# Designing a minibinder for a Glutamicibacter lipoprotein

The target is an LppP/LprE family lipoprotein from Glutamicibacter.

Target sequence: MAPTKPTPTVTKSSKPAQPSCGPKLTSGALTQLATKLPAPKISTGEIMDWKWDAEYADPSTYDECAALSWVTFPIEGATGSSPYIIALFHKGKYLGVATRTTFGFFPQVVRVDDAQLKVTYTYAKDGDSNAGASGRAVSTYSWDLNTQSVKHHGAFPPGYAQ

Starting minibinder: MSSRREELEEELKRYLKEYYKKYLEARENPEFEEELVEAAEELREFAEENDFDDEKSLDMIEDLDDLIEYYRRKRR

A model of the two together, with the target as the first chain:
């Protein structure tokens, strides 16, 4: 059963959203992005031949109209301590990733405002199990209009090779 | 090359997906922790019984054992 024609309810033109917004993120575009992300680089500096899993990347964090938005990808076969990568976008344009090294543990990312994210990275302290990892490192990422780039402030998990 | 190995690899993917779904649910809601442990146990057993012994699989099993132990201790 097909709907009749999706028709805008507004008499103005069918122009796209405001010119400052980018395209919506289709599932195909998300899958293509996963193949182009940098390979996981673990804390030792070793680059792993693991693939990013677009099926389990949550696209609802993407916002084509936001100065800064994100999508977090797990690897295929992710566990609680496996690597994750955070892809960053400015109004739908892919900017690259939040970190050169891919940290283990699922990062908590929250939107502070249109142009700023707060990321809480988890790490295992001495004596922690992976499942009970209690370490937290808080970073912020902000879109800077003057430099047209992302600025980072805050901490990364200890032992991070830069 | 065997079709049997491909079948095992597809089945492993199904176990991995079930585990990861439960992992995400349990992060938000402790009532799913028992289901997470069960999924972790099933995945671990399947991988070990079918000789998934490449480096990534062995790392996975170690991480699953860690998780199972953590939640068993938490519940005691």
């Amino acid at each position: 059963m097909a709907p009749t024609k999706p028709t805008p309810t507004v008499t103005k033109s069918s122009k796209p959203a405001q010119p400052s917004c980018g395209p919506k993120l289709t599932s195909g575009a998300l899958t293509q992005l996963a193949t182009k992300l940098p390979a996981p680089k673990i804390s030792t500096g070793e680059i792993m031949d693991w693939k990013w899993d677009a099926e389990y990347a949550d696209p609802s964090t993407y916002d084509e109209c936001a100065a800064l938005s994100w999508v977090t990808f797990p690897i295929e076969g992710a566990t609680g301590s496996s690597p994750y990568i955070i892809a960053l976008f400015h109004k739908g344009k892919y900017l690259g990733v939040a970190t050169r090294t891919t940290f283990g543990f699922f990062p908590q990312v929250v939107r502070v405002d249109d142009a700023q994210l707060k990321v809480t990275y988890t790490y295992a302290k001495d004596g922690d199990s992976n499942a009970g990892a209690s370490g937290r490192a808080v970073s912020t990422y902000s879109w800077d209009l003057n430099t047209q780039s992302v600025k980072h402030h805050g901490a990364f998990p200890p032992g991070y090779a830069q | 090359m065997s079709s049997r190995r491909e079948e095992l690899e597809e089945e492993l993917k199904r176990y991995l997906k079930e585990y990861y779904k439960k992992y995400l649910e349990a992060r938000e809601n402790p009532e799913f922790e028992e289901e997470l442990v069960e999924a972790a146990e099933e995945l671990r057993e399947f991988a070990e019984e079918n000789d998934f012994d490449d480096e990534k699989s062995l790392d996975m099993i170690e991480d699953l054992d860690d998780l199972i132990e953590y939640y068993r201790r938490k519940r005691r």

All structures and outcomes here are computed predictions, not experimental measurements.

## The binder's first and third helices

The first step is L24K + D66P. When the pair is modeled, the complex is strongly destabilized, and no reliable binding arrangement emerges. In the starting design, binder Leu24 in helix 1 rests against target Phe106. Binder Asp66 in helix 3 lies against target Ser129 and Asn130 and hydrogen-bonds to the backbone of Asn130 and Ala131. Lysine brings charge to a hydrophobic contact, while proline cannot make those bonds and tends to kink a helix. Either could be responsible.

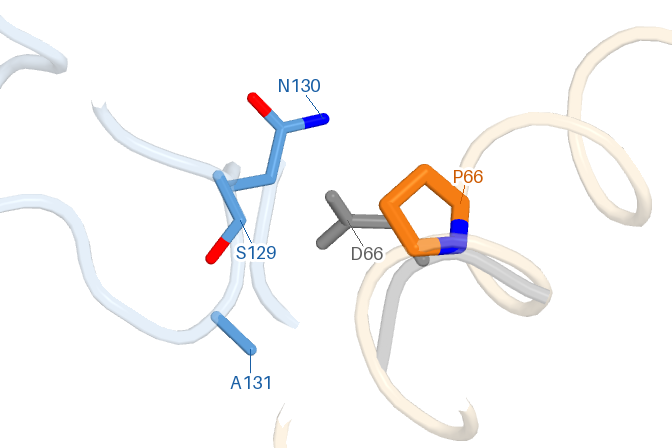
D66P on the earlier design's pose near target Ser129, Asn130 and Ala131, with the old side chain gray, the new one orange and target residues blue. In every panel, a dashed line is a polar contact in that particular model; a bond that most other predictions lack is treated as absent in the text.

The predicted effect of Y19N on binding, judged against the working design, is a large reduction. Binder Tyr19 in helix 1 packs against target Thr79, and with asparagine the model cannot place the binder with confidence. A short, polar side chain probably cannot cover this loop residue as the ring does.

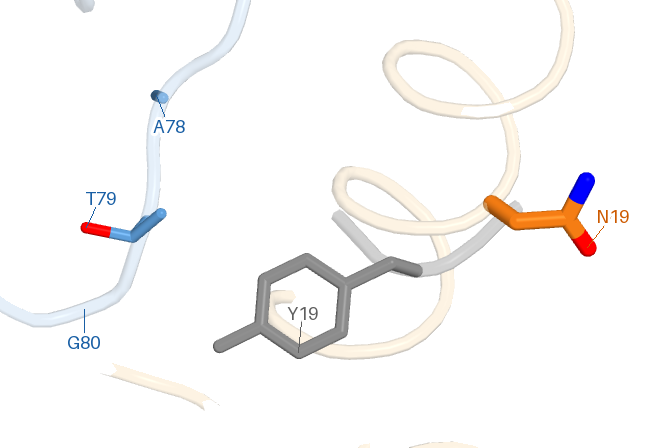
Y19N on the earlier design's pose, beside target Ala78, Thr79 and Gly80.

Y19F + D63E is predicted to make the binder far less potent, again leaving its placement uncertain. Both swaps look conservative: phenylalanine keeps the ring next to target Thr79, and glutamate keeps the charge. However, binder Asp63 in helix 3 hydrogen-bonds to target Thr79, Ser81 and Asn130, and one extra carbon could misalign that network. The missing tyrosine hydroxyl may also matter.

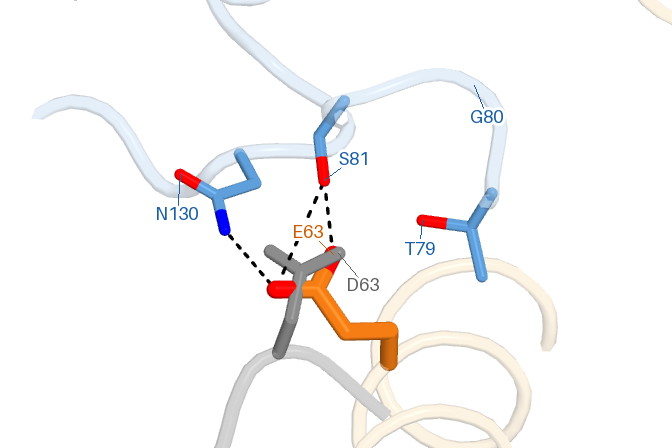
D63E with target Thr79, Gly80, Ser81 and Asn130.

## The start of helix 3 and the loops it faces

Next comes E55P, and predicted affinity for the target improves. Neither glutamate nor proline at binder position 55 keeps up a contact with the target, so contacts do not explain the gain. Proline is often comfortable in the first turn of a helix, as here, and may steady the start of helix 3. The working design now carries Pro55.

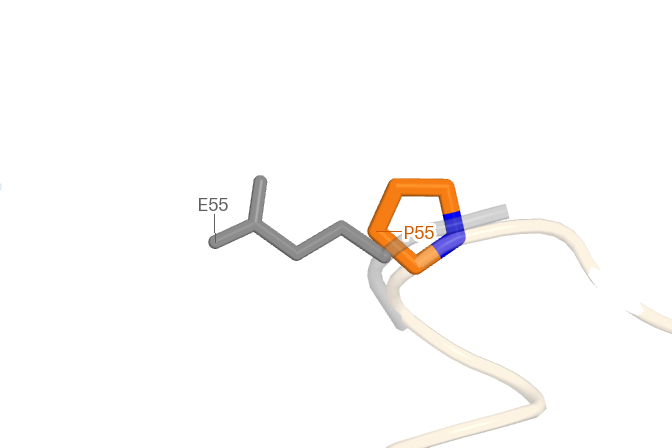
E55P, with no target residue close enough to be drawn.

For K56H + D59R, the computed effect on binding is favorable. Binder Lys56 packs against target Trp50 and hydrogen-bonds to the backbone of Glu76; histidine does both and also reaches Gly77. Binder Asp59 has no lasting partner, whereas the longer arginine lies against Trp50, an aromatic surface well suited to its flat, charged tip. Binder Asp63 also gains hydrogen bonds to the backbone of target Gly80 and Ser81. The benefit cannot be split between the swaps, and both are carried forward.

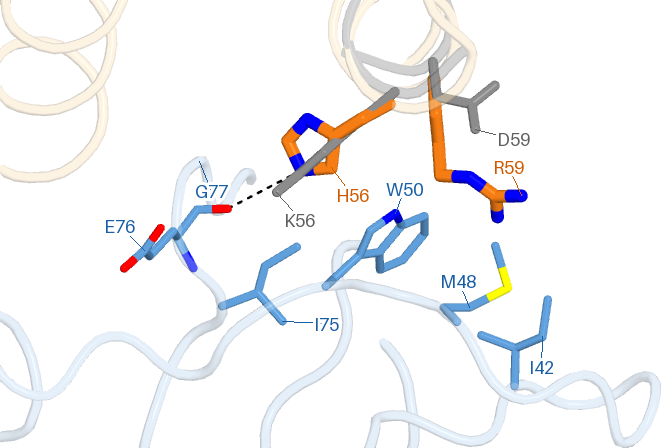
K56H + D59R among target residues including Met48, Trp50, Glu76 and Gly77.

When M60Q + D63F is modeled, the complex is greatly destabilized and has no dependable structure. Binder Met60 packs against target Thr79, and glutamine makes that position more polar. Phenylalanine cannot form any of the side-chain hydrogen bonds that binder Asp63 makes to target residues 79 to 81 and Asn130. That loss is a plausible cause, though the swap is not tested alone.

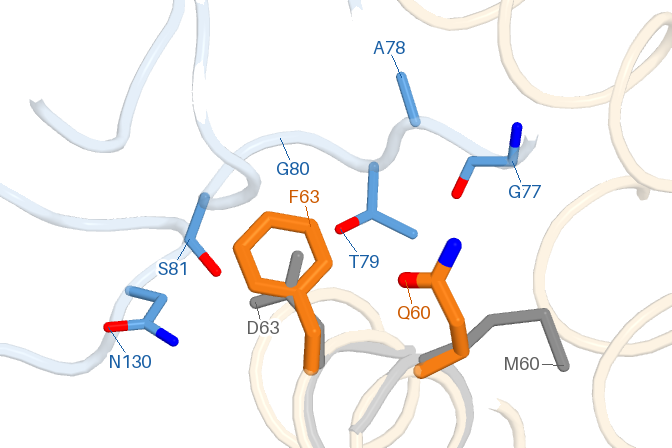
M60Q + D63F on the earlier design's pose, with target residues including Thr79, Gly80, Ser81 and Asn130.

## Contacts with the target's Glu55, Tyr56 and glycine-bearing loops

The predicted effect of K17M + Y70T is a steep reduction in binding, with no convincing placement of the binder. Binder Lys17 forms a salt bridge with target Glu55 and packs against Tyr56; methionine has similar reach but no charge. In helix 3, binder Tyr70 covers target Ala131 and Gly132, which the small threonine is unlikely to manage. Either loss may account for the result.

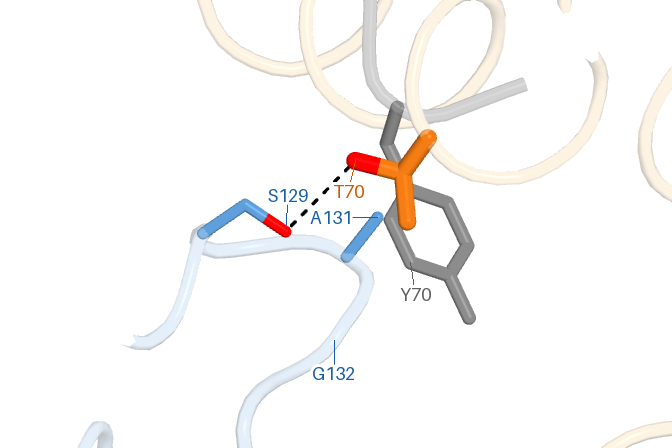
Y70T near target Ser129, Ala131 and Gly132.

Y19N, now made in the design carrying Pro55, His56 and Arg59, is predicted to leave the binder far less potent. As before, removing the ring that meets target Thr79 leaves no trustworthy complex. The gains in helix 3 apparently cannot compensate.

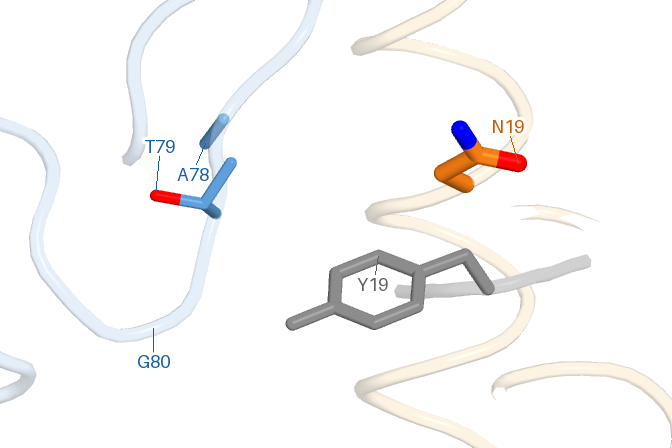
Y19N beside target Ala78, Thr79 and Gly80.

The next step is L16A + K21R, and predicted affinity improves greatly. Binder Leu16 presses on target Gly77, which alanine only grazes. Binder Lys21 has no regular partner, but arginine packs against target Tyr56. Binder Leu24 now also reaches Tyr56 and Lys17 packs against target Glu55, while binder Met60 and Leu67 lose their packing on target Thr79 and Ala131. Less bulk at position 16 may let helix 1 settle, arginine may suit the aromatic ring, or both. The two swaps join the working design.

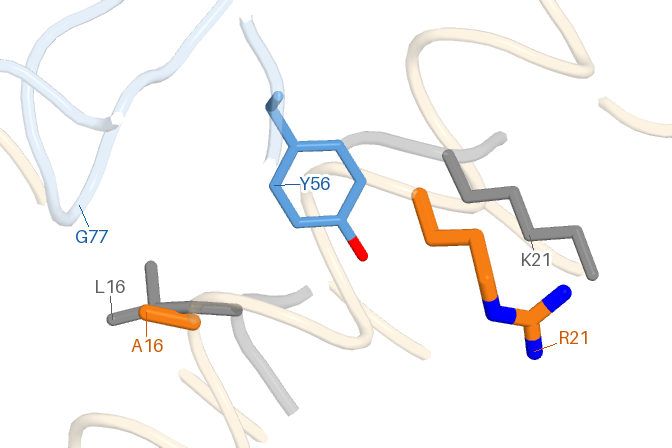
L16A + K21R with target Tyr56 and Gly77.

## Helix 2, the N-terminus and the edges of the interface

For F32Y + F46H, the computed effect on binding is essentially null. Both binder positions lie in helix 2 and make no sustained contact with the target before or after, which probably explains why more polar rings are tolerated. The swaps are not kept.

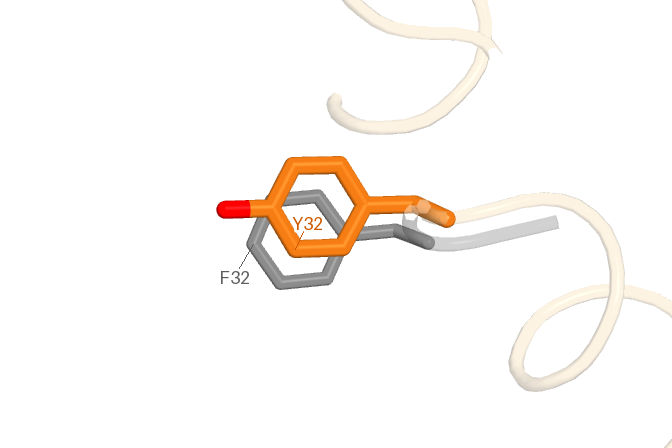
F32Y, with no target residue near enough to show.

When E45K is modeled, the complex is about as stable as before. This swap reverses a charge in helix 2, but neither side chain engages the target, so the charge seems to matter little here. The working design keeps Glu45.

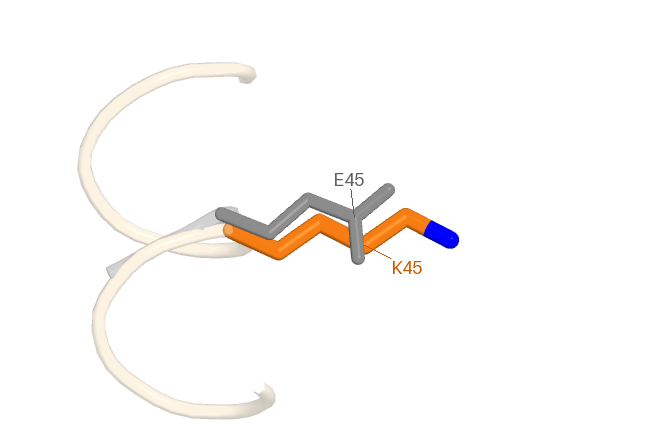
E45K, with no target residue within drawing range.

The predicted effect of R21W + L67F on binding is a reduction. Binder Trp21 packs against target Tyr56, as arginine does, and adds a hydrogen bond to it. Binder Phe67 packs against target Ala131, which leucine only brushes. Yet binder Leu24 loses its contact with Tyr56. The bulkier rings may shift the fit, but the contacts alone do not settle why the pair fares worse. Arg21 and Leu67 stay.

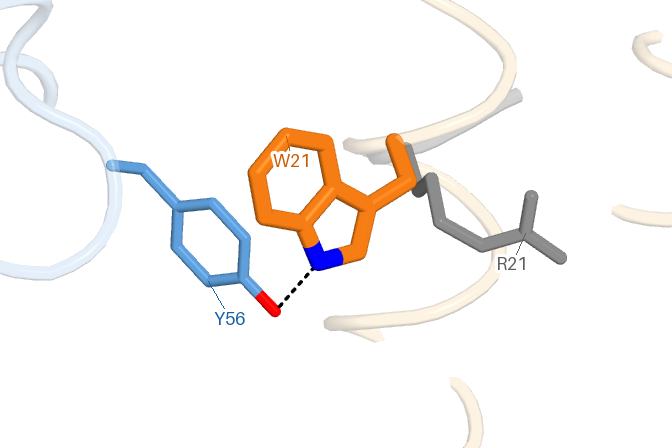
R21W next to target Tyr56.

S2K is expected to leave the binder about equally potent. Position 2 sits in the loop at the binder's N-terminus, where neither serine nor lysine holds a contact with the target. The added charge has no evident partner and is not adopted.

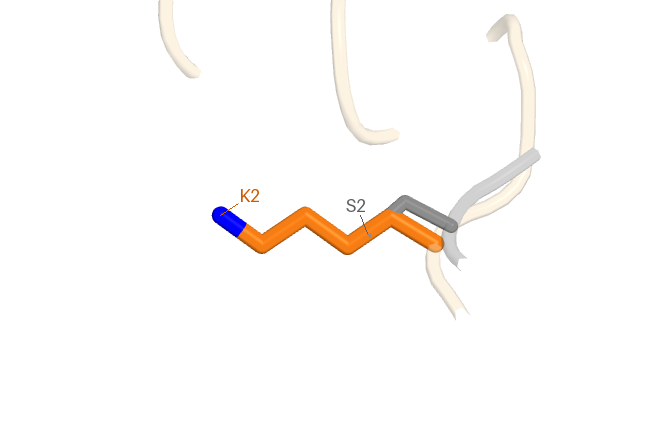
S2K, with no target residue nearby to draw.

## The target's aromatic patch and the Asn130 loop

Next is D66Y + Y70E. Predicted affinity falls sharply, and the model finds no reliable way to seat the binder. Tyrosine replaces the compact carboxylate of binder Asp66, which bonds to the backbone of target Asn130 and Ala131. Glutamate puts a charge where binder Tyr70 lies flat over target Ala131 and Gly132. The binder still offers this loop an acid and a ring, but apparently their positions matter.

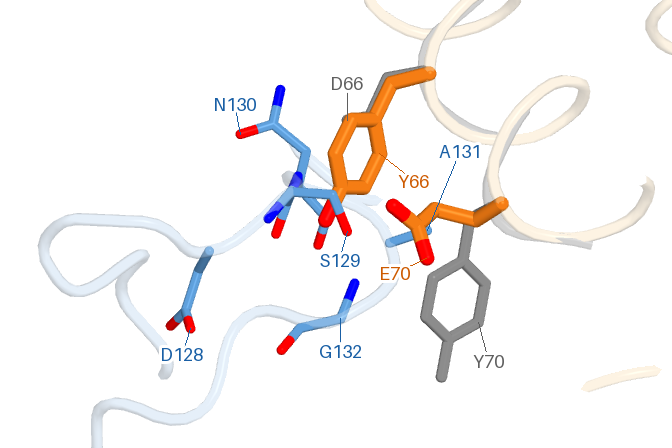
D66Y + Y70E on the earlier design's pose, along target Asp128 to Gly132.

For Y20D + R59E, the computed effect is strongly unfavorable, and the binding arrangement becomes uncertain. Binder Tyr20 nestles among target Tyr56, Pro74, Ala78 and Tyr84 and hydrogen-bonds to Tyr84. Aspartate would put a small charged group in this largely hydrophobic site. In the working design, binder Arg59 lies against target Trp50 and hydrogen-bonds to Thr79 and the Gly77 backbone, a role that the shorter, oppositely charged glutamate is unlikely to fill. Both swaps could contribute.

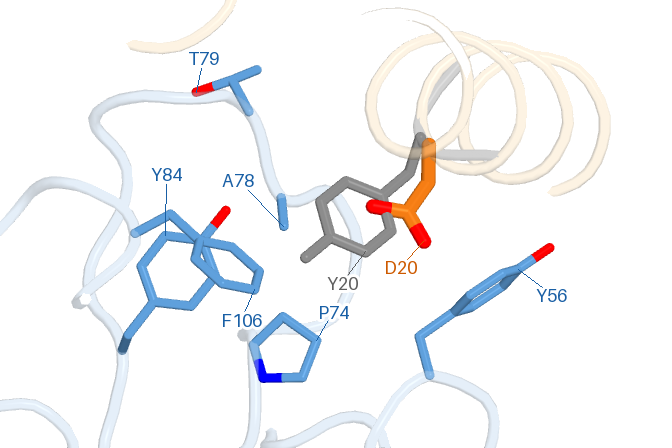
Y20D on the earlier design's pose, among target residues including Tyr56, Pro74, Ala78 and Tyr84.

When K17I + Y70W is modeled, the complex is strongly destabilized. Binder Lys17 by now forms salt bridges with target Asp53 and Glu55; isoleucine loses both and keeps only the packing on Tyr56. Binder Trp70 covers target Ala131 and Gly132 as tyrosine does. Elsewhere, binder Leu67 regains target Ala131 and Leu24 loses Tyr56. The lost salt bridges are the likeliest explanation, although tryptophan's bulk cannot be ruled out.

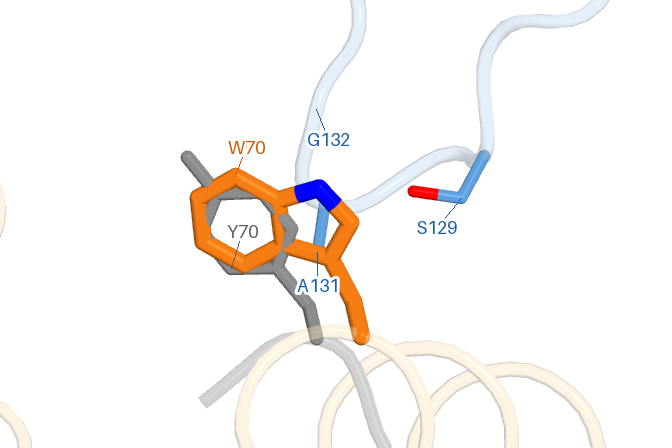
Y70W beside target Ser129, Ala131 and Gly132.

The predicted effect of F46Y + D53T on binding is roughly neutral. Binder position 46 in helix 2 and position 53 in the following loop have no persistent target contact in either form. Binder Leu67 gains packing on target Ala131 while Arg21 loses it on Tyr56, with little net consequence. The working design is unchanged.

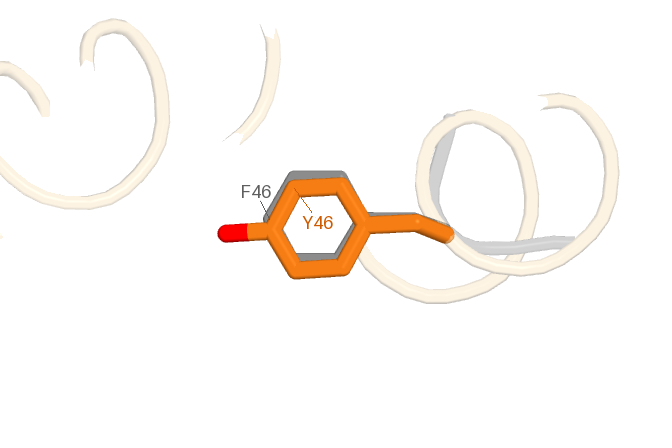
F46Y, with no target residue close enough to appear.

## What the target asks of a binder

The best design carries L16A + K21R + E55P + K56H + D59R. It has a confidently modeled interface and is predicted to bind far better than the starting design.

Final sequence: MSSRREELEEELKRYAKEYYRKYLEARENPEFEEELVEAAEELREFAEENDFDDPHSLRMIEDLDDLIEYYRRKRR

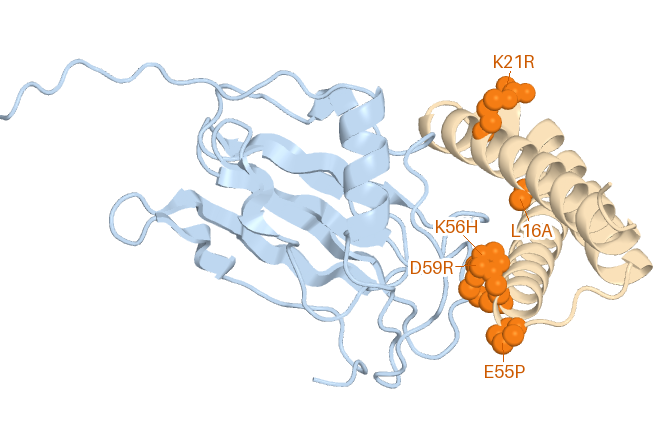
The whole final complex, with the target pale blue, the binder pale orange and side chains that differ from the start as orange spheres.

On binder helix 1, the predictions favor aromatic side chains: Tyr19 against target Thr79, and Tyr20 among target Tyr56, Pro74, Ala78 and Tyr84. They also favor a positive charge at binder position 17, facing target Asp53 and Glu55, and the pairing of a small Ala16 with Arg21, the latter against target Tyr56. Binder Tyr23 meets target Gly80, and binder Leu24 and Arg27 meet target Phe106, though Tyr23 and Arg27 are never varied.

On helix 3, they favor Pro55 at the start, followed by His56 and Arg59 against target Trp50 and the loop around Gly77. Short acidic side chains at binder positions 63 and 66 supply hydrogen bonds to the target's Thr79 and Asn130 loops, and binder Tyr70 covers target Ala131 and Gly132.

The predictions argue against shrinking the interface tyrosines, removing the charge at position 17, replacing Asp63 or Asp66, or enlarging positions 21 and 67 together. Only the warning about Tyr19 rests on a single swap; the others come from pairs. The swaps tried in helix 2, the loop after it and the N-terminus make little predicted difference.